Mutating a minibinder against a RING-type E3 ubiquitin transferase

The starting design is a 65-residue minibinder whose two helices lie against helical stretches of a RING-type E3 ubiquitin transferase from rosids.

Starting design: DFEIIKRAIELARKILKEIIELITAPNPSPEQAEKIRQIAQELIPMLQELLEQTNKAIDEEEASQ

Target, possibly one domain of the protein: MKKLQSALQVMQLQFKETKLLVQKEREAAKREAERAPVIQEVPVVDHALLEKFTSENEKLKTLVSSLEKKIDETEKRYEEANKISEERLKL

Co-folded model of the target and the binder:
């Protein structure tokens, strides 16, 4: 339990820092779109590069689906263990 | 106490939601989209470790029952 509490504290800080980084990247993208459509020099003519992006994105989506299932399973374990603990306290 | 375990599960869902938003978000630039995807790939090991530690804590509680 103390190990989980320590890990949670560290990860909450790391996650907060990551969200700030994402916000900065999204703001930079917005400024670039407003300045000029330099993006009009679109590199999408490279079929090999587009295929690489698509393949990597699909791998991430598969991993994300697996992680969602793991969270669901962990939550069900928590709910069952917590229910047993609550029933024991009623005695 | 199960409160820390509950908080860990809540954080895991928040991290997963952020990952999904990052990999499905429309971006105006392929370069910036790639940077955002790289950040999502860094969040994945964090979520995996959080779940590992959470399951260990549940194992400990079940063993004490």
């Amino acid at each position: 339990m103390k190990k989980l509490q320590s890990a949670l504290q560290v990860m909450q800080l790391q996650f907060k820092e990551t969200k700030l980084l994402v916000q900065k990247e999204r703001e930079a993208a917005k400024r670039e779109a407003e300045r000029a459509p330099v993006i009009q020099e679109v590199p999408v003519v490279d079929h090999a590069l587009l295929e690489k992006f698509t393949s990597e994105n699909e791998k991430l989506k598969t991993l994300v689906s697996s992680l969602e299932k793991k969270i669901d399973e962990t939550e069900k374990r928590y709910e069952e263990a917590n229910k047993i603990s609550e029933e024991r306290l009623k005695l | 106490d199960f409160e820390i375990i509950k908080r860990a599960i809540e954080l895991a869902r928040k991290i997963l939601k952020e990952i999904i938003e990052l990999i499905t978000a429309p971006n105006p630039s392929p370069e910036q989209a790639e940077k955002i995807r790289q950040i999502a790939q860094e969040l994945i090991p964090m979520l995996q470790e959080l779940l590992e530690q959470t399951n260990k804590a549940i194992d400990e509680e079940e063993a004490s029952q």

Both binder helices touch two largely nonpolar strips of the target, one including Leu4, Met11, Phe15 and Val22, the other Leu60, Leu67, Ile71 and Tyr78. Salt bridges reach the target's Asp72, Glu75 and Arg77. All structures and outcomes here are computed predictions, untested by experiment.

Each mutant is made from the working design, the best so far, and compared with it. Mutations are always in the binder.

1. Binder Lys14 rests on target Phe15, while Gln53 only grazes target Lys3, Leu4 and Ala7. What does Lys14Glu/Gln53Leu do? Result: The pair is computed to be neutral, and the starting design stays. Glu14 still meets target Phe15, and Leu53 remains at the fringe. Added hydrophobicity probably earns little where a side chain hardly reaches the target.

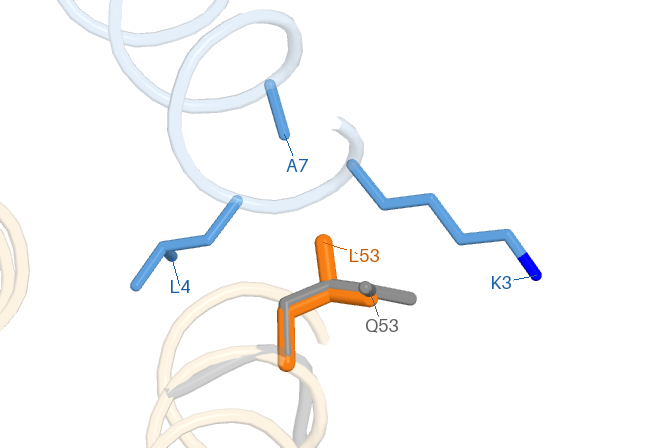
Gln53Leu near target Lys3, Leu4 and Ala7, with the old side chain gray, the new one orange and target residues blue. These views use one predicted model apiece and draw its polar contacts as dashes; a bond that most other predictions lack is treated as absent in the text.

2. Binder Ile15 touches target Phe15, and Leu16 lies against target Val64, Glu68 and Ile71. How does Ile15Phe/Leu16Lys fare? Result: This mutant is predicted to bind worse and is dropped. The new ring adds target Met11, and Lys16 forms a salt bridge with target Glu68, but binder Leu43 and Met46 lose target Phe15. The ring may crowd its neighbors, or partly burying a charge may cost more than the bridge repays.

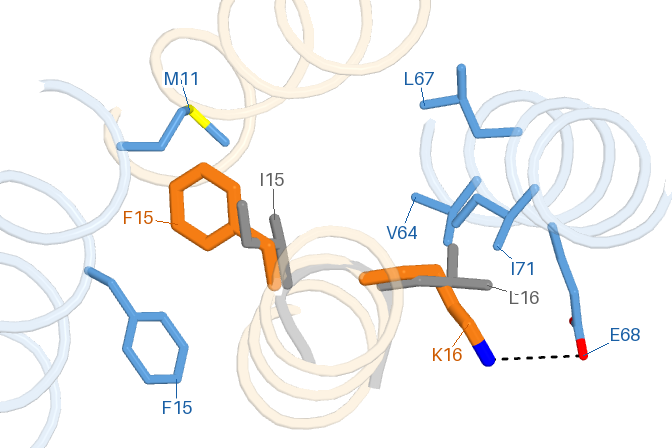
Ile15Phe/Leu16Lys with target Met11, Phe15, Val64, Glu68 and Ile71.

3. What follows from Met46Ala/Leu47Asn, when Met46 covers target Met11, Gln14 and Phe15, and Leu47 meets target Leu67 and Ile71? Result: The mutations are predicted to be tolerated, but are not kept. Ala46 retains only target Met11, and Asn47 only target Leu67. Packing shifts elsewhere, and gains such as binder Leu16 reaching target Leu67 may offset the losses.

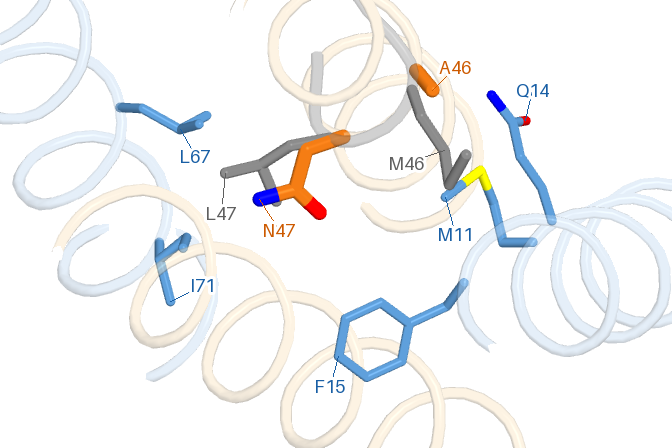
Met46Ala/Leu47Asn with target Met11, Gln14, Phe15, Leu67 and Ile71.

4. Binder Ile4 contacts target Met1, Leu4 and Gln5, and Ile39 sits on target Leu21 and Val22. Does Ile4Ser/Ile39Tyr matter? Result: Predicted binding is about the same, so the working design stands. Ser4 keeps target Leu4 and hydrogen-bonds to Gln5, while Tyr39 extends to target Thr18 and Glu25. Packing lost at one site may balance packing gained at the other.

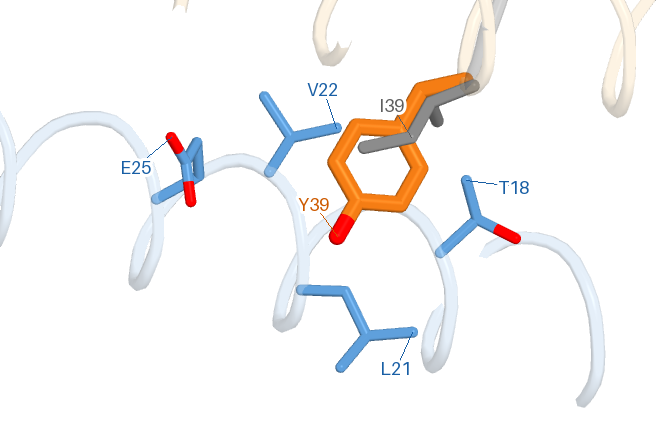
Ile39Tyr with target Thr18, Leu21, Val22 and Glu25.

5. Binder Arg13 leans on target Ile71 and forms salt bridges with Asp72 and Glu75, while binder Glu49 touches target Met11. What should we expect of Arg13Glu/Glu49Leu? Result: The pair is computed to be neutral and is left behind. Glu13 loses both bridges and sits near the like charge of target Glu75, and Leu49 keeps target Met11. The contacts do not explain why the reversal costs so little.

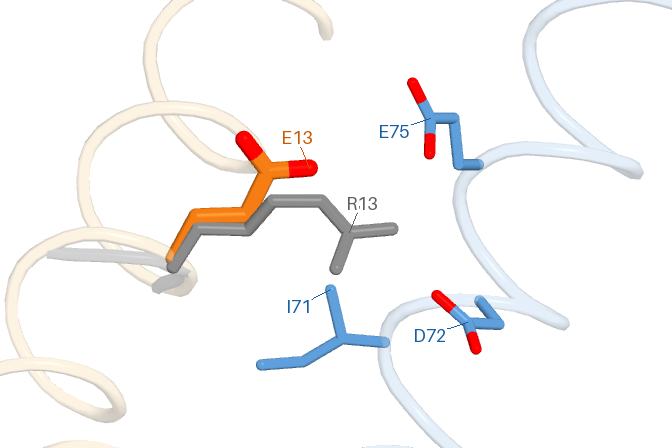
Arg13Glu with target Ile71, Asp72 and Glu75.

6. Ser29, in the binder's loop, has no lasting target contact, whereas Ile39 meets target Leu21 and Val22. What about Ser29Thr/Ile39Val? Result: This mutant is predicted to be tolerated, without replacing the working design. Thr29 finds no regular partner either, and Val39 holds only target Val22. The contact with target Leu21 appears dispensable here.

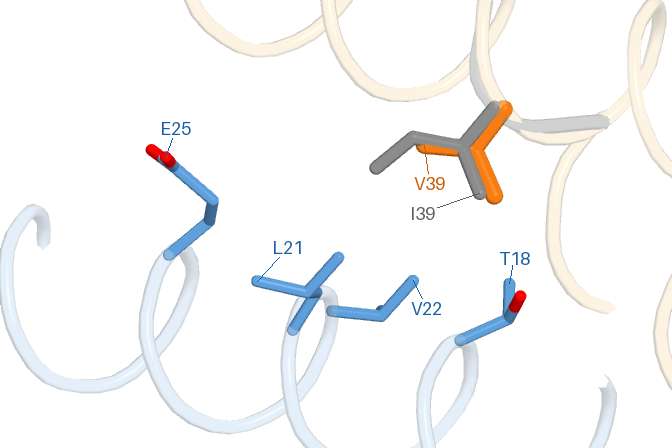
Ile39Val with target Thr18, Leu21, Val22 and Glu25.

7. How does Lys14Glu/Glu62Ile fare, given that Lys14 touches target Phe15 and Glu62 forms a salt bridge with target Arg77? Result: The computed effect is neutral, and the mutant is set aside. Glu14 stays on target Phe15, while Ile62 exchanges the bridge for contact with target Ala81, apparently an even trade.

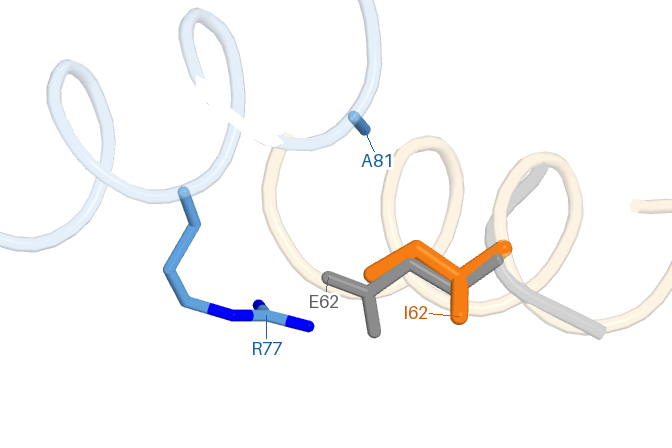
Glu62Ile with target Arg77 and Ala81.

8. Binder Arg37 brushes target Phe53 and Asn57, and Ile58 lies on target Arg77 and Tyr78. Does Arg37Lys/Ile58Leu shift the balance? Result: Predicted binding hardly moves, and neither mutation is kept. Lys37 gains a salt bridge with target Glu56, while Leu58 retains both partners. Water competes for exposed charges, which may limit the bridge's value.

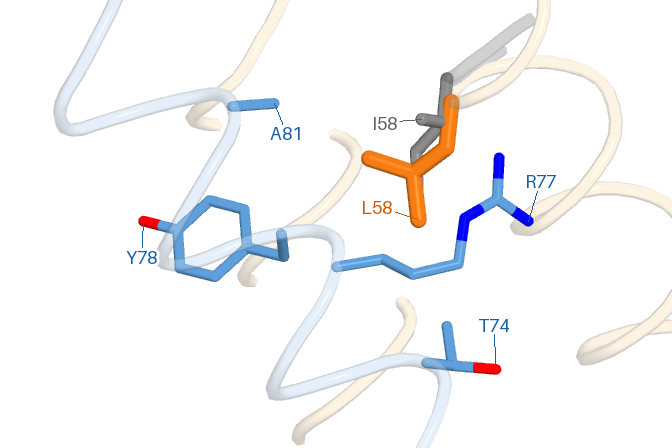
Ile58Leu with target Thr74, Arg77, Tyr78 and Ala81.

9. Binder Glu49 rests on target Met11, and Glu61 on target Met1. What happens when Glu49Val/Glu61Phe makes both nonpolar? Result: The pair is predicted to be tolerated but is not adopted. Val49 keeps target Met11, and Phe61 switches to target Ala81. Binder Gln65 loses target Ala81 and Ile84, so contacts seem merely to be redistributed.

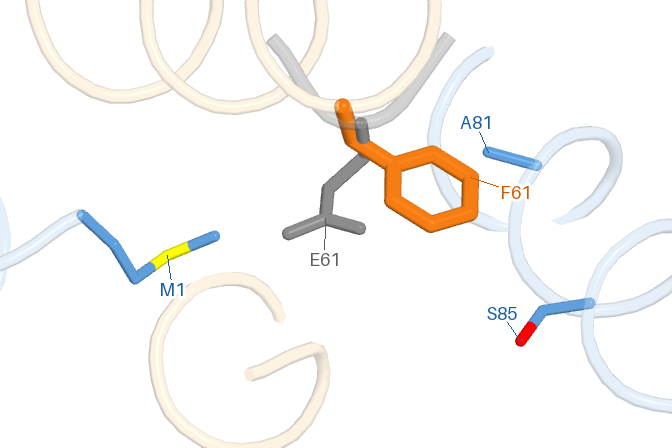
Glu61Phe with target Met1, Ala81 and Ser85.

10. Binder Gln48 skims target Leu63 and Leu67, and Glu60 hydrogen-bonds to the backbone of target Met1. What does Gln48Arg/Glu60Gln bring? Result: It is computed to be neutral, leaving the starting design in place. Arg48 stays peripheral, and Gln60 preserves the hydrogen bond, which apparently needs no charge.

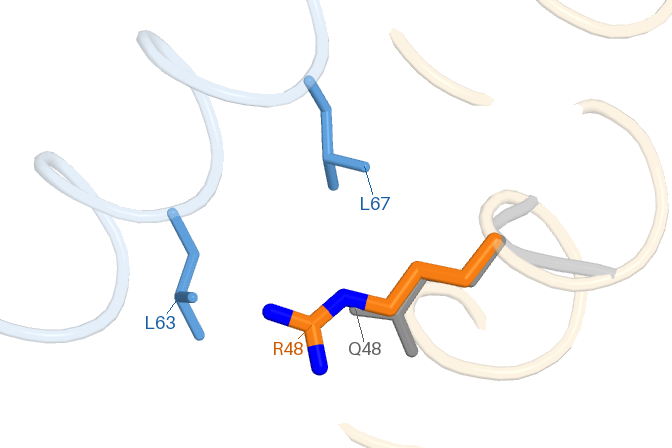
Gln48Arg with target Leu63 and Leu67.

11. Binder Glu18 touches target Phe15, and Glu62 pairs with target Arg77. Where does Glu18Phe/Glu62Ile lead? Result: The mutant is predicted to bind better and becomes the working design. Phe18 spans target Phe15, Lys19 and Val22, and Ile62 meets target Ala81. An aromatic ring plausibly suits that mostly nonpolar patch better than a carboxylate. Since Glu62Ile was part of a neutral pair in mutant 7, Phe18 is the likelier cause, though it is not tried alone.

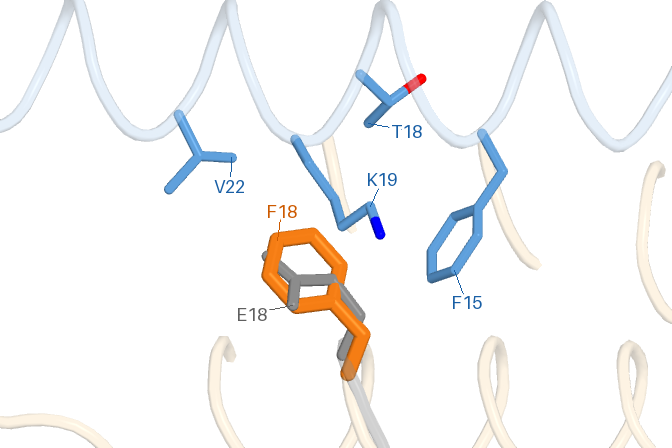
Glu18Phe with target Phe15, Thr18, Lys19 and Val22.

12. Binder Lys6 and Ile58 both contact target Tyr78, and Ile58 also meets target Arg77. What comes of Lys6His/Ile58Val? Result: The mutations are predicted to be tolerated, and the working design is unchanged. Both new residues keep the old partners, suggesting some freedom of shape around target Tyr78.

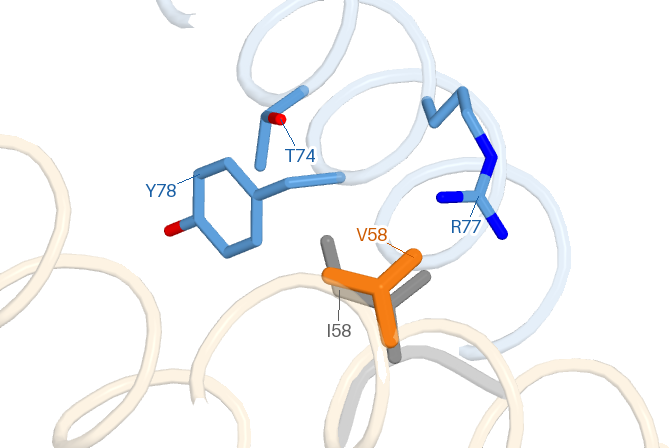
Ile58Val with target Thr74, Arg77 and Tyr78.

13. Binder Leu11 sits among target Leu8, Met11 and Gln12, while Pro30, at the start of the second helix, scarcely reaches target Phe53. How does Leu11Phe/Pro30Leu compare? Result: The pair is computed to be favorable, and both mutations join the working design. Phe11 adds target Phe15, and Leu30 nestles against target Leu49, Leu50 and Phe53. Binder Glu34 also leaves the like charge of target Glu56 and forms a salt bridge with target Lys52. Broader nonpolar packing at either site, or both, probably contributes.

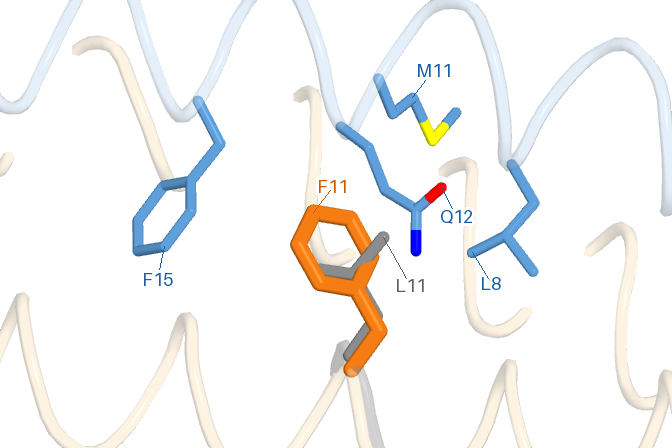
Leu11Phe with target Leu8, Met11, Gln12 and Phe15.

14. With binder Leu30 on target Leu49, Leu50 and Phe53, and Lys35 just grazing target Glu25, what does Leu30Trp/Lys35Tyr do? Result: It is computed to be unfavorable and is discarded. Trp30 reaches target Val42 but loses Leu49, and Tyr35 settles on target Glu25. Binder Glu34 loses target Leu49 and its bridge to Lys52. Tryptophan may be too bulky for this arrangement, although the tyrosine could share the blame.

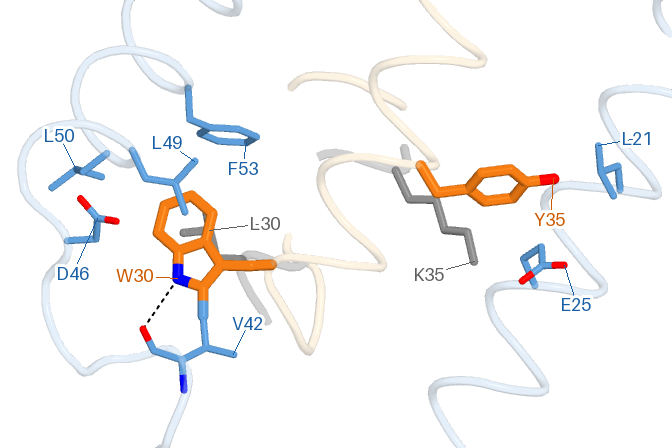
Leu30Trp/Lys35Tyr with target Glu25, Val42, Leu49, Leu50 and Phe53.

15. Binder Leu30 covers target Leu49, Leu50 and Phe53, and Ile39 covers target Leu21 and Val22. What is the effect of Leu30Pro/Ile39Thr? Result: The mutant is predicted to bind far worse and is rejected. Pro30 has no stable partner, Thr39 only skims target Thr18 and Val22, and binder Leu22 and Gln32 lose contacts too. Removing two nonpolar supports together may loosen this whole end of the binder.

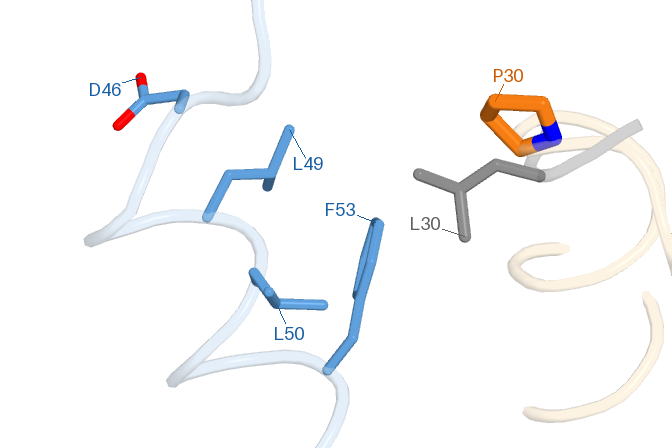
Leu30Pro with target Asp46, Leu49, Leu50 and Phe53.

16. And Ile39Thr/Ala57Gly, where Ile39 meets target Leu21 and Val22, and Ala57 meets target Met1 and Leu4? Result: This pair is predicted to be damaging, so the working design stays. Thr39 keeps only target Val22, and Gly57 hardly reaches target Met1. Valine at 39 also lost target Leu21 in a neutral mutant, so threonine's polarity, or glycine's lost packing and poor helix propensity, offers a likelier explanation.

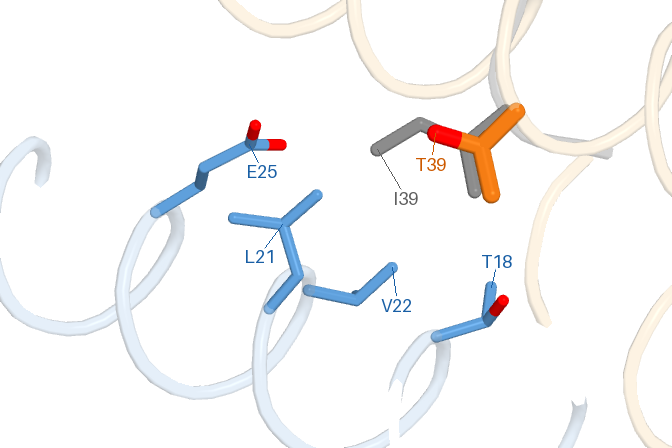
Ile39Thr with target Thr18, Leu21, Val22 and Glu25.

17. Binder Phe2 spreads over target Tyr78, Ala81, Asn82 and Ser85, and Leu47 touches target Leu67. How does Phe2Asn/Leu47Ile turn out? Result: The computed effect is neutral, and neither mutation is retained. Asn2 keeps target Tyr78 and hydrogen-bonds to Asn82, perhaps compensating for the missing ring. Ile47 stays on target Leu67.

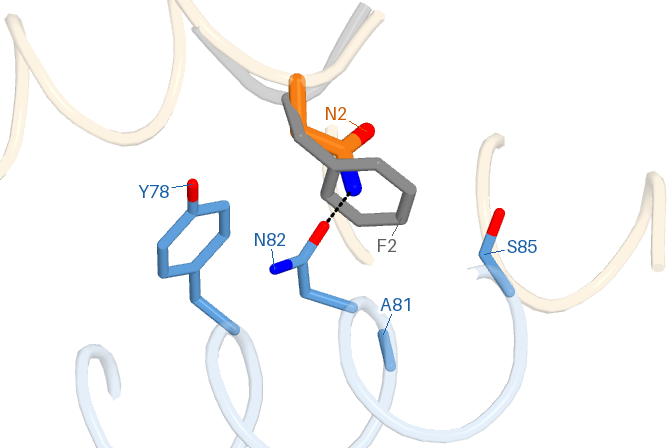
Phe2Asn with target Tyr78, Ala81, Asn82 and Ser85.

18. Binder Phe11 contacts target Leu8, Met11, Gln12 and Phe15, while Gln38 brushes target Lys52. What about Phe11Gln/Gln38Glu? Result: The mutant is predicted to bind worse and is dropped. Gln11 loses target Met11 and Phe15, Glu38 has no consistent partner, and binder Glu34 loses its bridge to target Lys52. Reduced nonpolar cover is a plausible cause, but the two mutations cannot be separated.

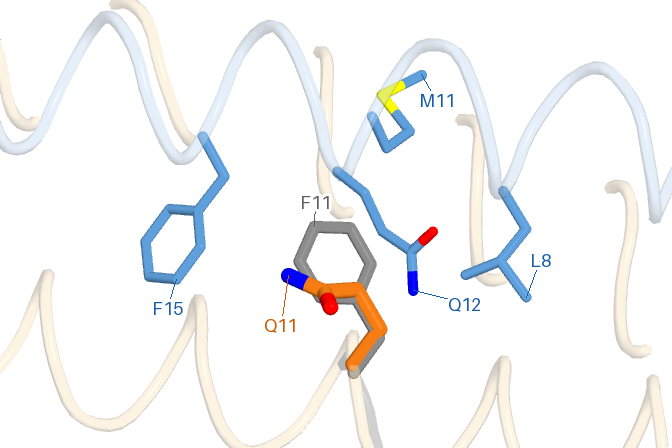
Phe11Gln with target Leu8, Met11, Gln12 and Phe15.

19. Binder Phe2 lies on target Tyr78, Ala81, Asn82 and Ser85, and Thr54 on target Thr74. What does Phe2Ile/Thr54Met change? Result: It is predicted to be tolerated, and is not carried forward. Ile2 keeps target Tyr78 and Asn82, while Met54 adds target Leu4. Small gains and losses in packing seem to cancel.

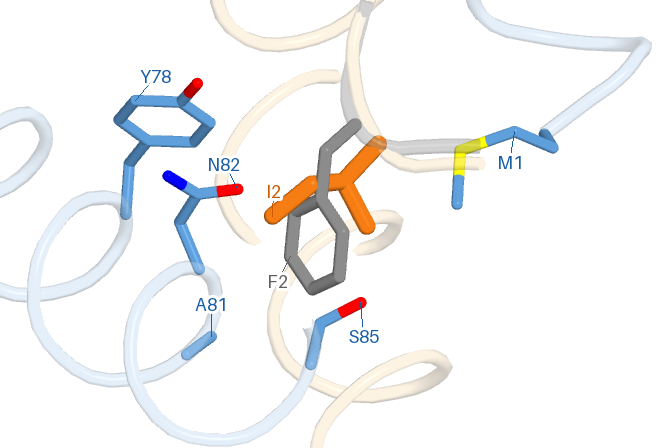
Phe2Ile with target Met1, Tyr78, Ala81, Asn82 and Ser85.

The best design overall is mutant 13, which carries Leu11Phe/Glu18Phe/Pro30Leu/Glu62Ile. It is predicted to bind far better than the starting design, and its interface is modelled with confidence.

Final design: DFEIIKRAIEFARKILKFIIELITAPNPSLEQAEKIRQIAQELIPMLQELLEQTNKAIDEEIASQ

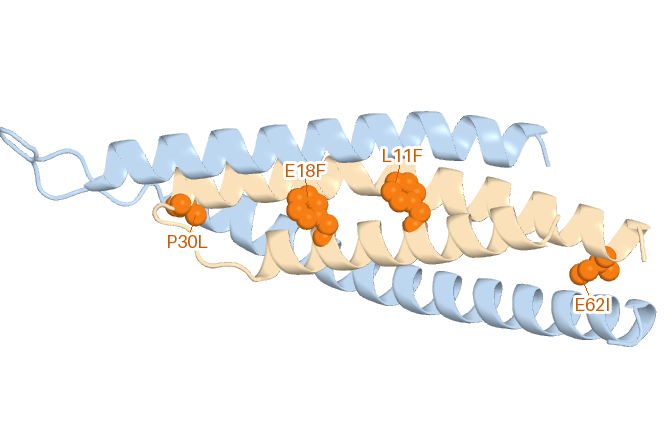
The final complex, with the target pale blue, the binder pale orange and side chains that differ from the start as orange spheres.

What, then, does this target want from a binder? The predictions favor nonpolar side chains that reach its nonpolar patches: phenylalanines at binder positions 11 and 18 around target Phe15, leucine at 30 against target Leu49, Leu50 and Phe53, and a hydrophobic residue at 39 beside target Val22, where isoleucine, valine and tyrosine all serve. They also favor retaining binder Ile15, Leu16 and Ala57. Because the mutations come in pairs, these individual assignments remain inferences.

The predictions are permissive at binder positions 2, 4, 46, 47, 49 and 58, and show little dependence on the salt bridges from 13 and 62. They disfavor the pairs that put polar or charged residues at 11, 16 or 39, proline or tryptophan at 30, a ring at 15 or 35, or glycine at 57. What they reward appears to be a nonpolar side chain sized to the patch it faces.